User: The target is the bacterial RNA-binding protein KhpA: MVTMEEELIAYIARALVDRPGEVTVTKSPGEGLEILQLRVASEDVGKVIGKHGRIARALRTLLSASAHASQTRYALEIID

The starting antibody Fv, numbered sequentially along each chain, is: VH: EVQLEQSGAELMKPGASVKISCKATGYTRPYLTIEWIKQRPGHSLEWIGEITIGSGSTYYNEKVKGKVTFTADASSNTAYMQLSSLTSEDSAVYYCARKRTPFIYWGQGTTLTVSS VL: DIELTQSPATLSVTPGDSVSLSCRASQSVGTNLHWYQQKSHESPRLLIKYFSVLLSGIPSRFSGSGSGTDFTLSINSVETEDFGVYFCQQGNDQPFTFGGGTKLDIK

The predicted pose of the binder on its target:
């Protein structure tokens, strides 16, 4: 079952990249933490990280705010 | 599996320049970011910066401004770090690593000794 | 730059003891805190990513906890192979930074 947080990250990533069809988000479970693994086309990685990591940090902030209501802690891992 | 092979130990005099290499194998994607990390004896680890093989994009820790230059050769899948105007403070083990963070794959390290 | 302060600098223990290593960040790093082990003359080895997630092949006696600014690496029943230096590292902000390390020594 795809969670709201997975859909949120995928939606935003597709808006940022040149190859939205290559965007995937998968969930890897951990103890008290779930890792969302974002994959994009290799040439699009810079677009989801952003200069000085600003985009990645914004994505993590949005994810944290969204997950507050679900009581699940998430980490975002951008797979390059 | 990704493997990182670094060039061998270097013994240098102050004021010289040195170029350390990091060759990635077991990786076939068009872009690969290589991280560089310094460890002086008895000290912690210090992130130097990164270069993306394929695009040539670089990012440097402000602390190494003017000391370090990254280059890459996409055909051999090799990243290079050049250190200039060497001083004894540049004596350290230098690692290359993959991925951006956390650092999962590490080269074996290159020991640089700068002695007068 | 985000400063990571590890304490204690050295822990001397007997195999079988349980220990906790502290890492405190000068500002929040969220969940983006990672732990490495380094043995003498070796490259660092990633043990725990995102403060609590053990990498494959890492013994279950290792665990991590915390969030934001305060993080703990715990080793339940230390074994002789665990002696070495442990570093925390934040990946939240560039430049990425490491703590000063905690040396785990045999008593």
């Amino acid at each position: 079952m795809v969670t709201m947080e997975e859909e949120l990250i995928a939606y935003i990533a597709r808006a940022l990249v040149d190859r939205p069809g290559e965007v995937t988000v998968t969930k890897s479970p951990g103890e008290g933490l779930e890792i969302l693994q974002l994959r994009v086309a290799s040439e699009d990685v810079g677009k989801v990280i952003g200069k000085h990591g600003r985009i990645a940090r914004a994505l993590r902030t949005l994810l944290s705010a969204s997950a507050h209501a679900s009581q699940t802690r998430y980490a975002l891992e951008i797979i390059d | 599996e990704v493997q990182l092979e670094q060039s061998g130990a270097e013994l240098m005099k102050p004021g010289a320049s040195v170029k350390i290499s990091c060759k990635a194998t077991g990786y076939t994607r068009p872009y690969l970011t290589i991280e560089w990390i310094k460890q002086r004896p008895g000290h912690s680890l210090e992130w130097i910066g990164e270069i993306t093989i394929g695009s040539g994009s670089t990012y440097y820790n402000e602390k190494v401004k003017g000391k370090v230059t990254f280059t890459a050769d996409a055909s051999s899948n090799t990243a290079y770090m050049q250190l200039s105007s060497l001083t004894s403070e540049d004596s350290a083990v230098y690692y290359c690593a993959r991925k951006r963070t956390p650092f999962i794959y590490w080269g074996q390290g290159t020991t640089l000794t700068v002695s007068s | 730059d985000i400063e990571l302060t590890q304490s204690p600098a050295t822990l001397s223990v007997t195999p079988g003891d349980s220990v906790s290593l502290s890492c405190r960040a000068s500002q929040s790093v969220g969940t983006n805190l990672h732990w490495y082990q380094q043995k003498s003359h070796e490259s660092p080895r990633l043990l725990i990513k995102y403060f609590s997630v053990l990498l494959s092949g890492i013994p279950s006696r290792f665990s991590g906890s915390g969030s934001g600014t305060d993080f703990t690496l715990s080793i339940n029943s230390v074994e002789t192979e665990d002696f070495g230096v442990y570093f925390c590292q934040q990946g939240n902000d560039q430049p990425f930074t490491f703590g000063g390390g905690t040396k785990l020594d045999i008593k």

Advisor: All structures here are modeled, so every effect on binding is a prediction rather than a measurement.

User: What happens with VH Lys99→His and VL Thr31→Trp?

Advisor: VH Lys99 grazes target Glu77, Ile79 and Asp80, while VL Thr31 brushes target Leu33, Arg73, Tyr74 and Ala75. The pair is expected to hurt badly, so the starting Fv remains the working design. The candidate cannot be placed reliably on the target. Losing a positive charge near acidic residues could be responsible, as could crowding by tryptophan.

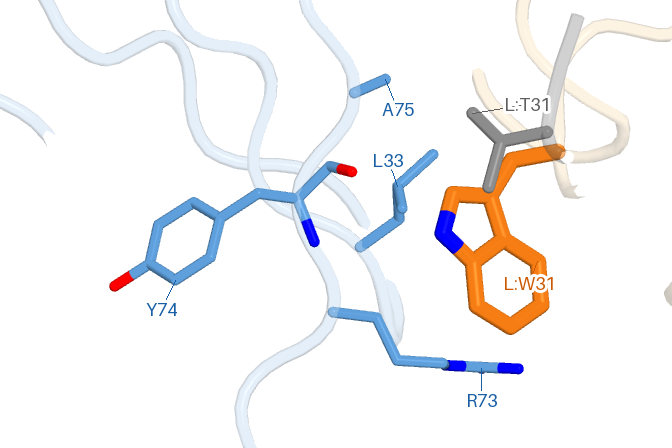
VL Thr31→Trp, with the old side chain gray, the new one orange, and target Leu33, Arg73, Tyr74 and Ala75 blue. The close-ups each come from a single predicted structure, whose polar contacts are dashed; the text follows the consensus of the predictions, so the two can differ.

User: What about VH Lys99→Gly with VH Arg100→Gly?

Advisor: In CDR-H3, Lys99 lies near target Glu77 and Asp80, and Arg100 rests on target Ile49. The predicted effect is strongly negative. The new contacts are uncertain, but the glycines remove two positive side chains and may loosen the loop.

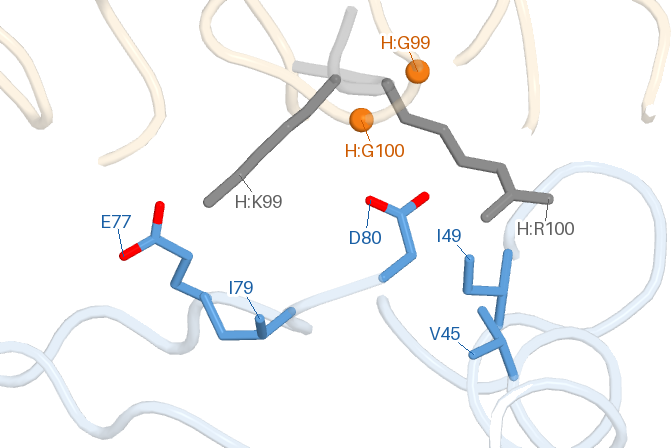
VH Lys99→Gly and Arg100→Gly, overlaid on the earlier pose, with target Ile49, Glu77, Ile79 and Asp80.

User: And VH Tyr31→Gln with VL Tyr50→Ala?

Advisor: VH Tyr31 lies against target Ser42 and Glu43, and VL Tyr50 covers target strand residues Ile35, Ala75 and Glu77. This candidate is expected to be a much weaker binder. No dependable binding geometry emerges, though losing both aromatic rings plausibly costs packing surface.

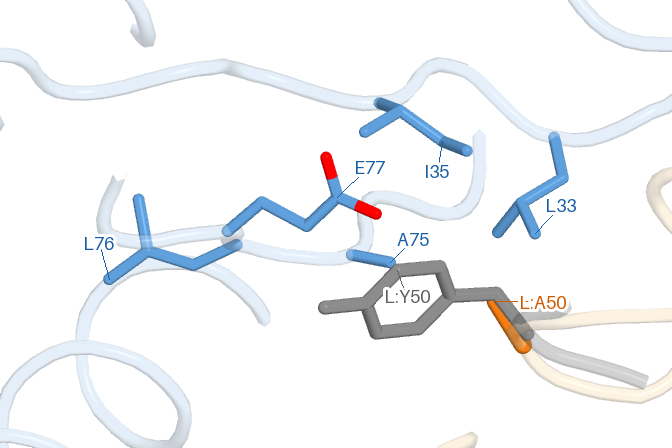
VL Tyr50→Ala beside target Ile35, Ala75 and Glu77.

User: How do VL Phe51→Tyr and VL Val53→Pro fare?

Advisor: In CDR-L2, Phe51 contacts target Leu33 and Arg73, and Val53 meets target Ile35. Together the mutations are predicted to be damaging. With the pose unresolved, I can only suggest that the added hydroxyl fits poorly or that proline distorts the loop.

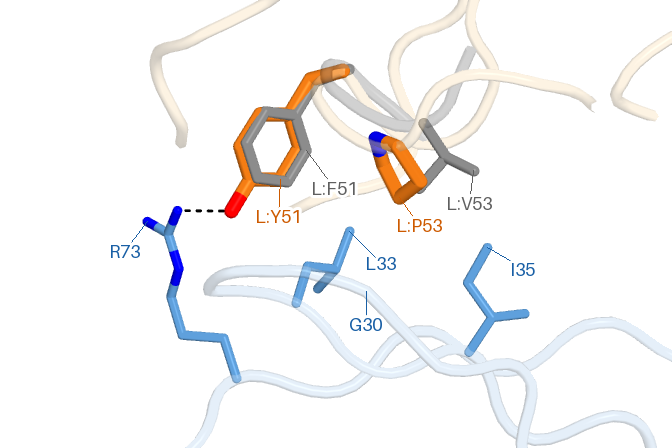
VL Phe51→Tyr and Val53→Pro near target Leu33, Ile35 and Arg73.

User: What if VH Lys99→Met comes with VL Lys49→Ser?

Advisor: Both lysines are near target Glu77: VH Lys99 touches it lightly, and VL Lys49, a framework residue, forms a salt bridge with it. Replacing them is expected to hurt greatly. The candidate's placement is unclear, but this acidic part of the target probably favors positive partners.

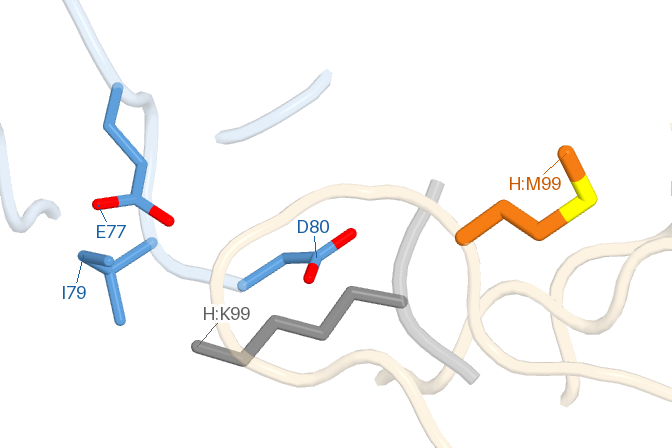
VH Lys99→Met, overlaid on the earlier pose, with target Glu77, Ile79 and Asp80.

User: What do VH Arg29→Gly and VH Arg100→Asn do?

Advisor: VH Arg29 hydrogen-bonds to the backbone of target Asp80, and VH Arg100 leans on target Ile49. The predicted effect is negative. There is no trustworthy pose to inspect, although the shorter replacements may be unable to reach those partners.

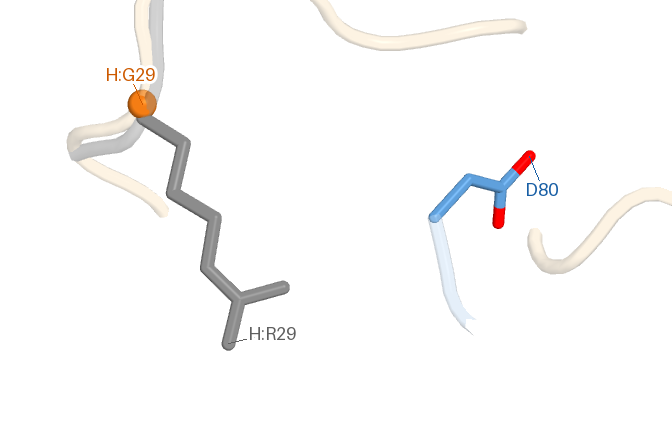
VH Arg29→Gly, overlaid on the earlier pose, with target Asp80.

User: How about VL Val53→Ala alone?

Advisor: VL Val53 sits against target Ile35. Trimming it is expected to help, and this candidate becomes the working design. Alanine only skims Ile35, while VL Thr31 gains a hydrogen bond to the backbone of target Tyr74. A smaller side chain may let VL settle better against the target's strands.

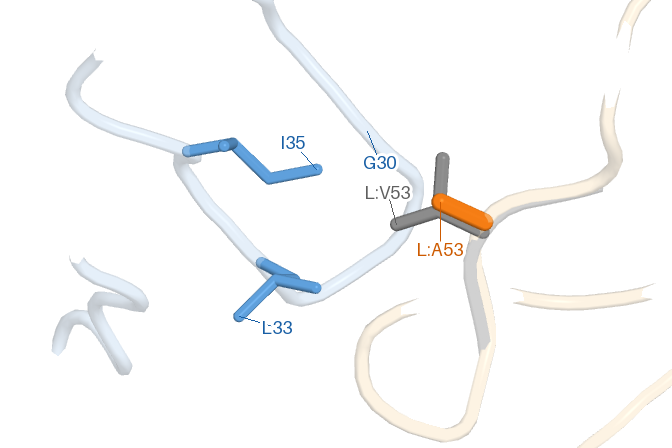
VL Val53→Ala near target Gly30, Leu33 and Ile35.

User: What comes of VH Thr101→Asn with VL Thr31→Val?

Advisor: VH Thr101 has no consistent partner, whereas VL Thr31 touches target Leu33 and bonds to the Tyr74 backbone. The pair is predicted to be advantageous, and both mutations are kept. VH Asn101 grazes target Arg60. VL Val31 gives up the hydrogen bond but nestles against target Leu33, Arg73 and Ala75. A nonpolar group of threonine's size may suit that patch, though either mutation could supply the gain.

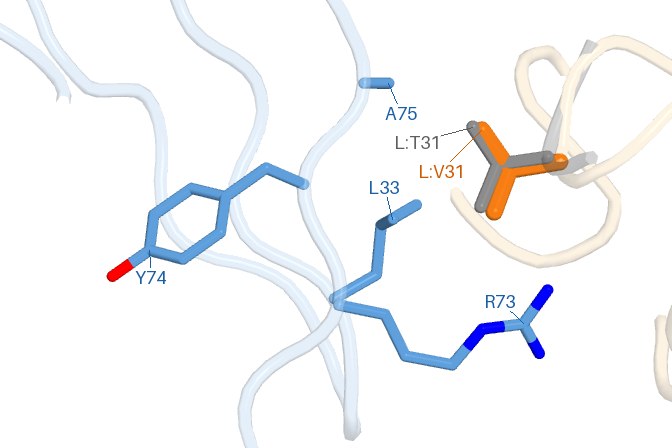
VL Thr31→Val beside target Leu33, Arg73, Tyr74 and Ala75.

User: And VH Arg100→Gly with VL Asn32→Glu?

Advisor: VH Arg100 contacts target Ile49, and VL Asn32 just reaches target Arg60. This candidate is expected to be a weaker binder than the working design. VL Glu32 forms a salt bridge with Arg60, but glycine loses Ile49, and VH Arg98 stops packing against target Asp80. The CDR-H3 losses may outweigh the new charge pair.

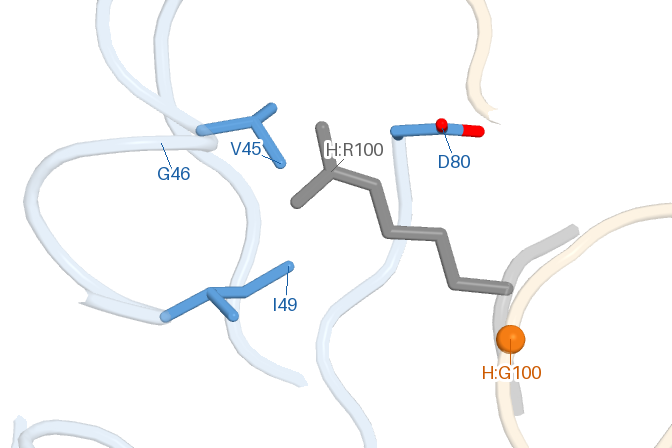
VH Arg100→Gly with target Val45, Gly46, Ile49 and Asp80.

User: What about VH Arg29→Asp and VH Tyr59→Ile?

Advisor: VH Arg29 now bonds to the backbone of target Val40 and lies against Ser42, while VH Tyr59 rests on target His52. The combination is expected to hurt. VH Asp29 hydrogen-bonds to target Ser42, and VL Ser67 to target Arg73, but the Val40 and His52 contacts disappear. The new bonds apparently fail to make up for arginine's reach, tyrosine's ring, or both.

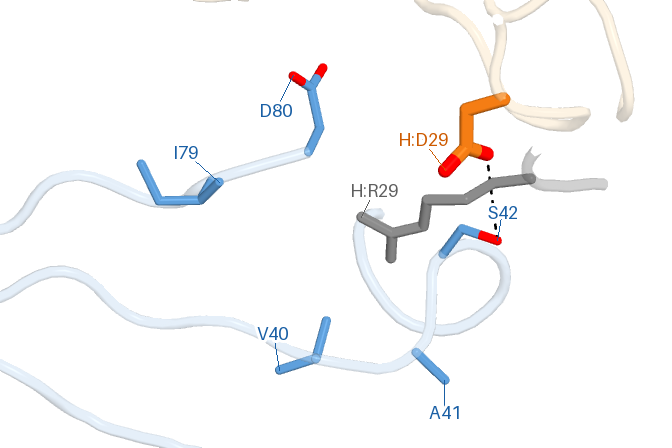
VH Arg29→Asp near target Val40, Ser42 and Asp80.

User: How does VL Asn32→Glu do alongside VL Gln94→Asn?

Advisor: VL Asn32 brushes target Arg60, and VL Gln94, in CDR-L3, touches target His52. The predicted effect is positive, so both mutations join the working design. VL Glu32 forms its salt bridge with Arg60, while VL Asn94 keeps the His52 contact and adds a hydrogen bond to its backbone. The backbone of VH Tyr31 also bonds to target Ser42. VH Arg98 again loses packing against target Asp80, which suggests that the earlier Glu32 candidate suffered more from losing VH Arg100, although Asn94 also differs between them.

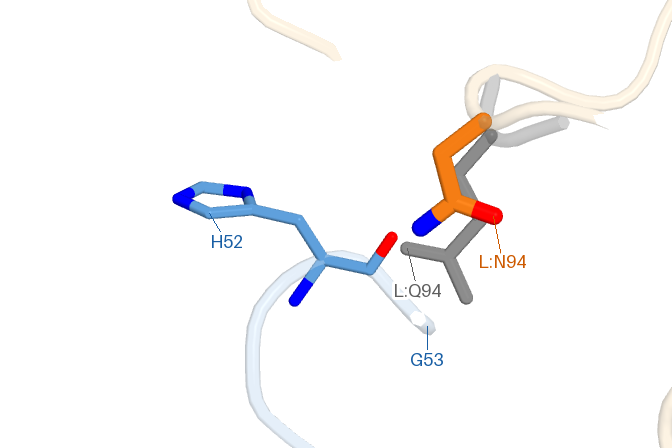
VL Gln94→Asn beside target His52 and Gly53.

User: What happens with VH Arg29→Gly and VH Lys99→Gly?

Advisor: VH Arg29 engages target Val40 and Ser42. VH Lys99 now lies along target Glu77 and Ile79, with a salt bridge to Glu77 and a hydrogen bond to the Ile78 backbone. The pair is predicted to be severely damaging. Neither glycine holds a contact, and the bond from VH Tyr31 to Ser42 goes too. These long, basic side chains probably help anchor the VH loops.

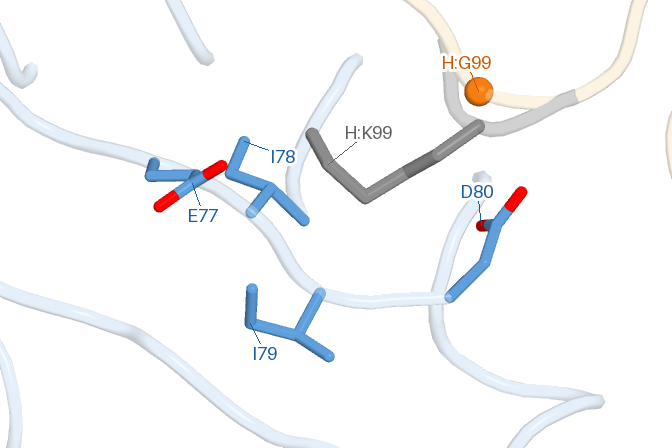
VH Lys99→Gly with target Glu77, Ile78, Ile79 and Asp80.

User: And VH Pro30→Ala with VH Gly54→Asn?

Advisor: VH Pro30 skims target helix residues Ser42 and Glu43, and VH Gly54 has no lasting contact. This candidate is expected to be a stronger binder and becomes the working design. VH Ala30 fits against both helix residues and hydrogen-bonds to Ser42 through its backbone. VH Tyr31 shifts from those residues to target Val45 and Gly46, VH Arg29 gains packing against target Asp80, and VH Lys99 loses packing against target Glu77. Replacing proline frees a backbone NH and may let CDR-H1 reseat. VH Asn54 finds no steady partner, but an indirect contribution remains possible.

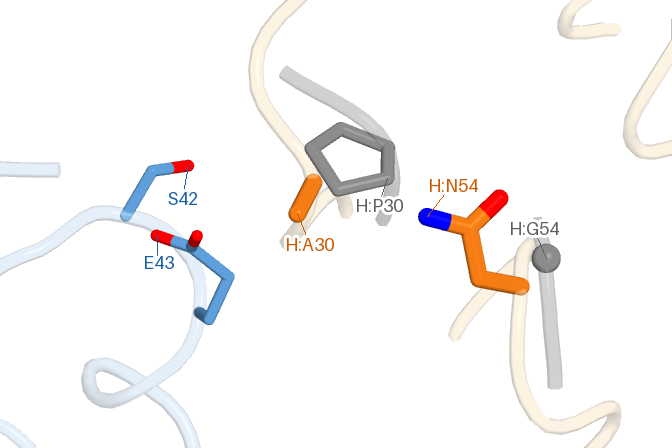
VH Pro30→Ala and Gly54→Asn, with the old binder overlaid on the new pose, and target Ser42 and Glu43.

User: What do VH Arg29→Lys and VL Tyr50→Leu do?

Advisor: VH Arg29 touches target Ser42 and Asp80 and bonds to the latter's backbone, while VL Tyr50 spans target Ile35, Ala75 and Glu77. Here the predicted effect is negative. Lysine keeps Asp80 but loses Ser42, and leucine keeps Ile35 and Ala75 but loses Glu77. VL Lys49 gains packing against Glu77, while VL Val31 slips off target Arg73. Preserving charge or hydrophobicity seems insufficient when the replacements cover less surface.

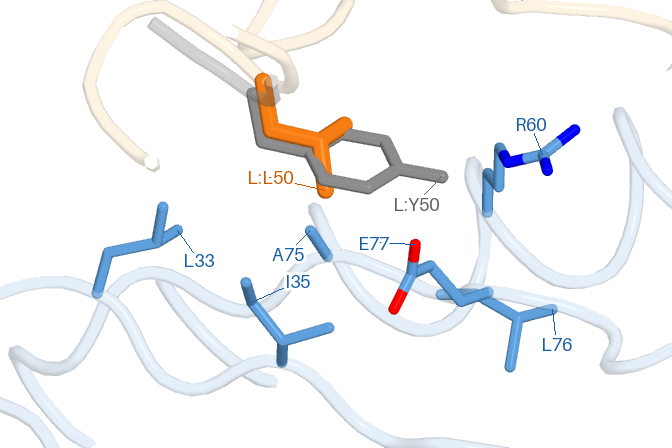
VL Tyr50→Leu beside target Ile35, Ala75 and Glu77.

User: How about VL Val31→Ala with VL Ser52→Asn?

Advisor: VL Val31 sits among target Leu33, Arg73 and Ala75, and VL Ser52 grazes Leu33. These mutations are expected to hurt substantially. VL Asn52 bonds to the backbone of target Glu31, but alanine hardly reaches valine's partners. The hydrogen bonds from VH Ala30 to target Ser42 and from VH Lys99 to target Ile78 also vanish. An underfilled patch or the new asparagine contact may shift the whole Fv.

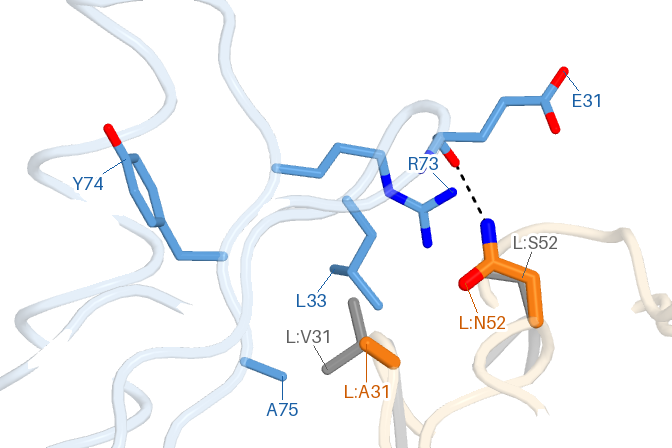
VL Val31→Ala and Ser52→Asn near target Glu31, Leu33, Arg73 and Ala75.

User: What does VH Tyr59→Thr do by itself?

Advisor: This CDR-H2 tyrosine lies against target His52. The mutation is predicted to be damaging. Threonine still touches His52, so the contacts alone do not explain the result. An aromatic ring may simply match histidine's flat face better.

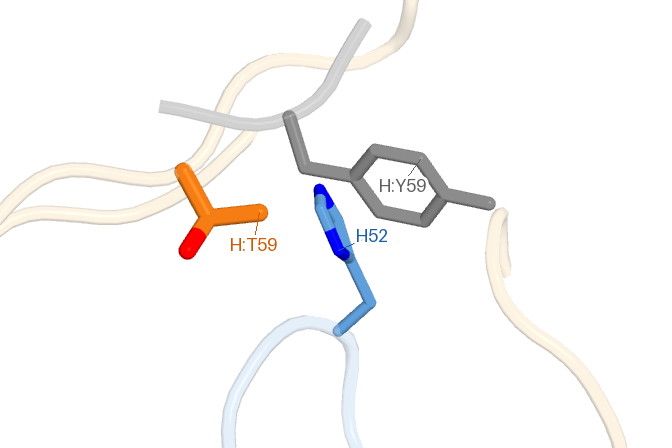
VH Tyr59→Thr beside target His52.

User: And VH Tyr31→Trp with VL Phe51→Trp?

Advisor: VH Tyr31 covers target Val45, Gly46 and Ile49, and VL Phe51 meets target Leu33 and Arg73. The candidate is expected to be a far weaker binder. VH Trp31 loses Ile49, while VL Trp51 keeps both partners. That small difference hardly explains so large an effect, though the bulkier rings may fit awkwardly.

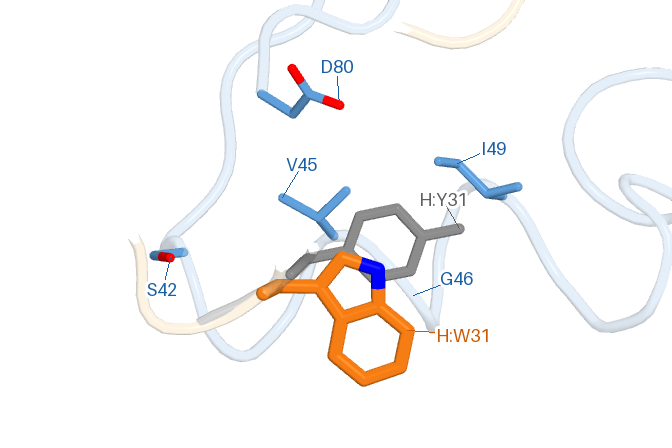
VH Tyr31→Trp with target Val45, Gly46 and Ile49.

User: What about VH Ser57→Asp?

Advisor: VH Ser57, in CDR-H2, has no stable contact with the target. The mutation is predicted to be tolerated, with essentially no change, and the working design stays as it is. Aspartate finds no partner either, which probably explains why its charge matters little.

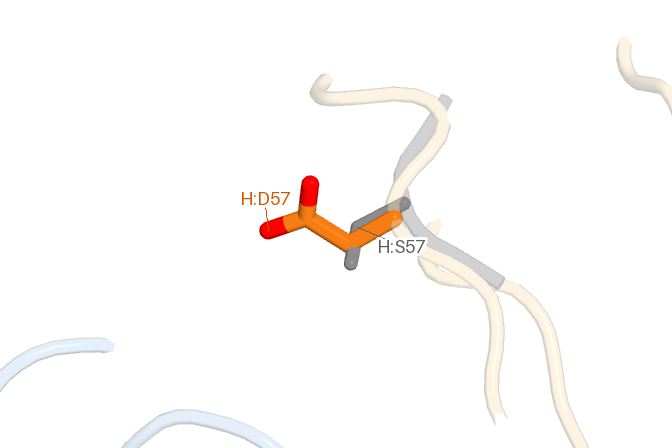
VH Ser57→Asp, with no target residue close enough to be drawn.

User: Which design comes out best, and what does this target want from a binder?

Advisor: The best carries VH Pro30→Ala, Gly54→Asn and Thr101→Asn, together with VL Thr31→Val, Asn32→Glu, Val53→Ala and Gln94→Asn. It is expected to be a much stronger binder than the starting Fv, and its interface is modeled with confidence.

Its sequence is: VH: EVQLEQSGAELMKPGASVKISCKATGYTRAYLTIEWIKQRPGHSLEWIGEITINSGSTYYNEKVKGKVTFTADASSNTAYMQLSSLTSEDSAVYYCARKRNPFIYWGQGTTLTVSS VL: DIELTQSPATLSVTPGDSVSLSCRASQSVGVELHWYQQKSHESPRLLIKYFSALLSGIPSRFSGSGSGTDFTLSINSVETEDFGVYFCQQGNDNPFTFGGGTKLDIK

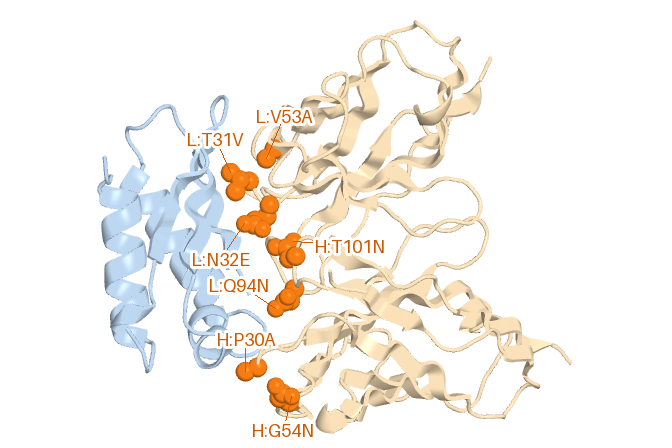
The final complex, with the target pale blue, the binder pale orange and the side chains that differ from the start as orange spheres.

The predictions favor long, basic side chains facing the target's Glu77 to Asp80 stretch. VL Lys49 pairs with Glu77 and VH Arg98 with Asp80, while VH Arg29 and Lys99 bond to the backbone there. Target Arg57 and Arg60 call for the opposite charge, supplied by VL Asp93 and Glu32.

On the target's strand surface around Leu33, Ile35, Arg73 and Ala75, the predictions favor closely sized packing groups in VL: valine at 31, tyrosine at 50 and phenylalanine at 51, with a small alanine at 53. On the target's helix from Ser42 to Ile49, they favor VH Ala30, with its available backbone, and aromatic VH Tyr31. Target His52 suits the ring of VH Tyr59 and the short amide of VL Asn94.

They argue against removing the basic side chains, including VH Arg100, shrinking the contact tyrosines or VL Val31, placing proline at VL 53, or adding tryptophan at VH 31, VL 31 or VL 51. Most of these preferences are inferred from paired mutations; only those for VL Ala53 and VH Tyr59 rest on single changes.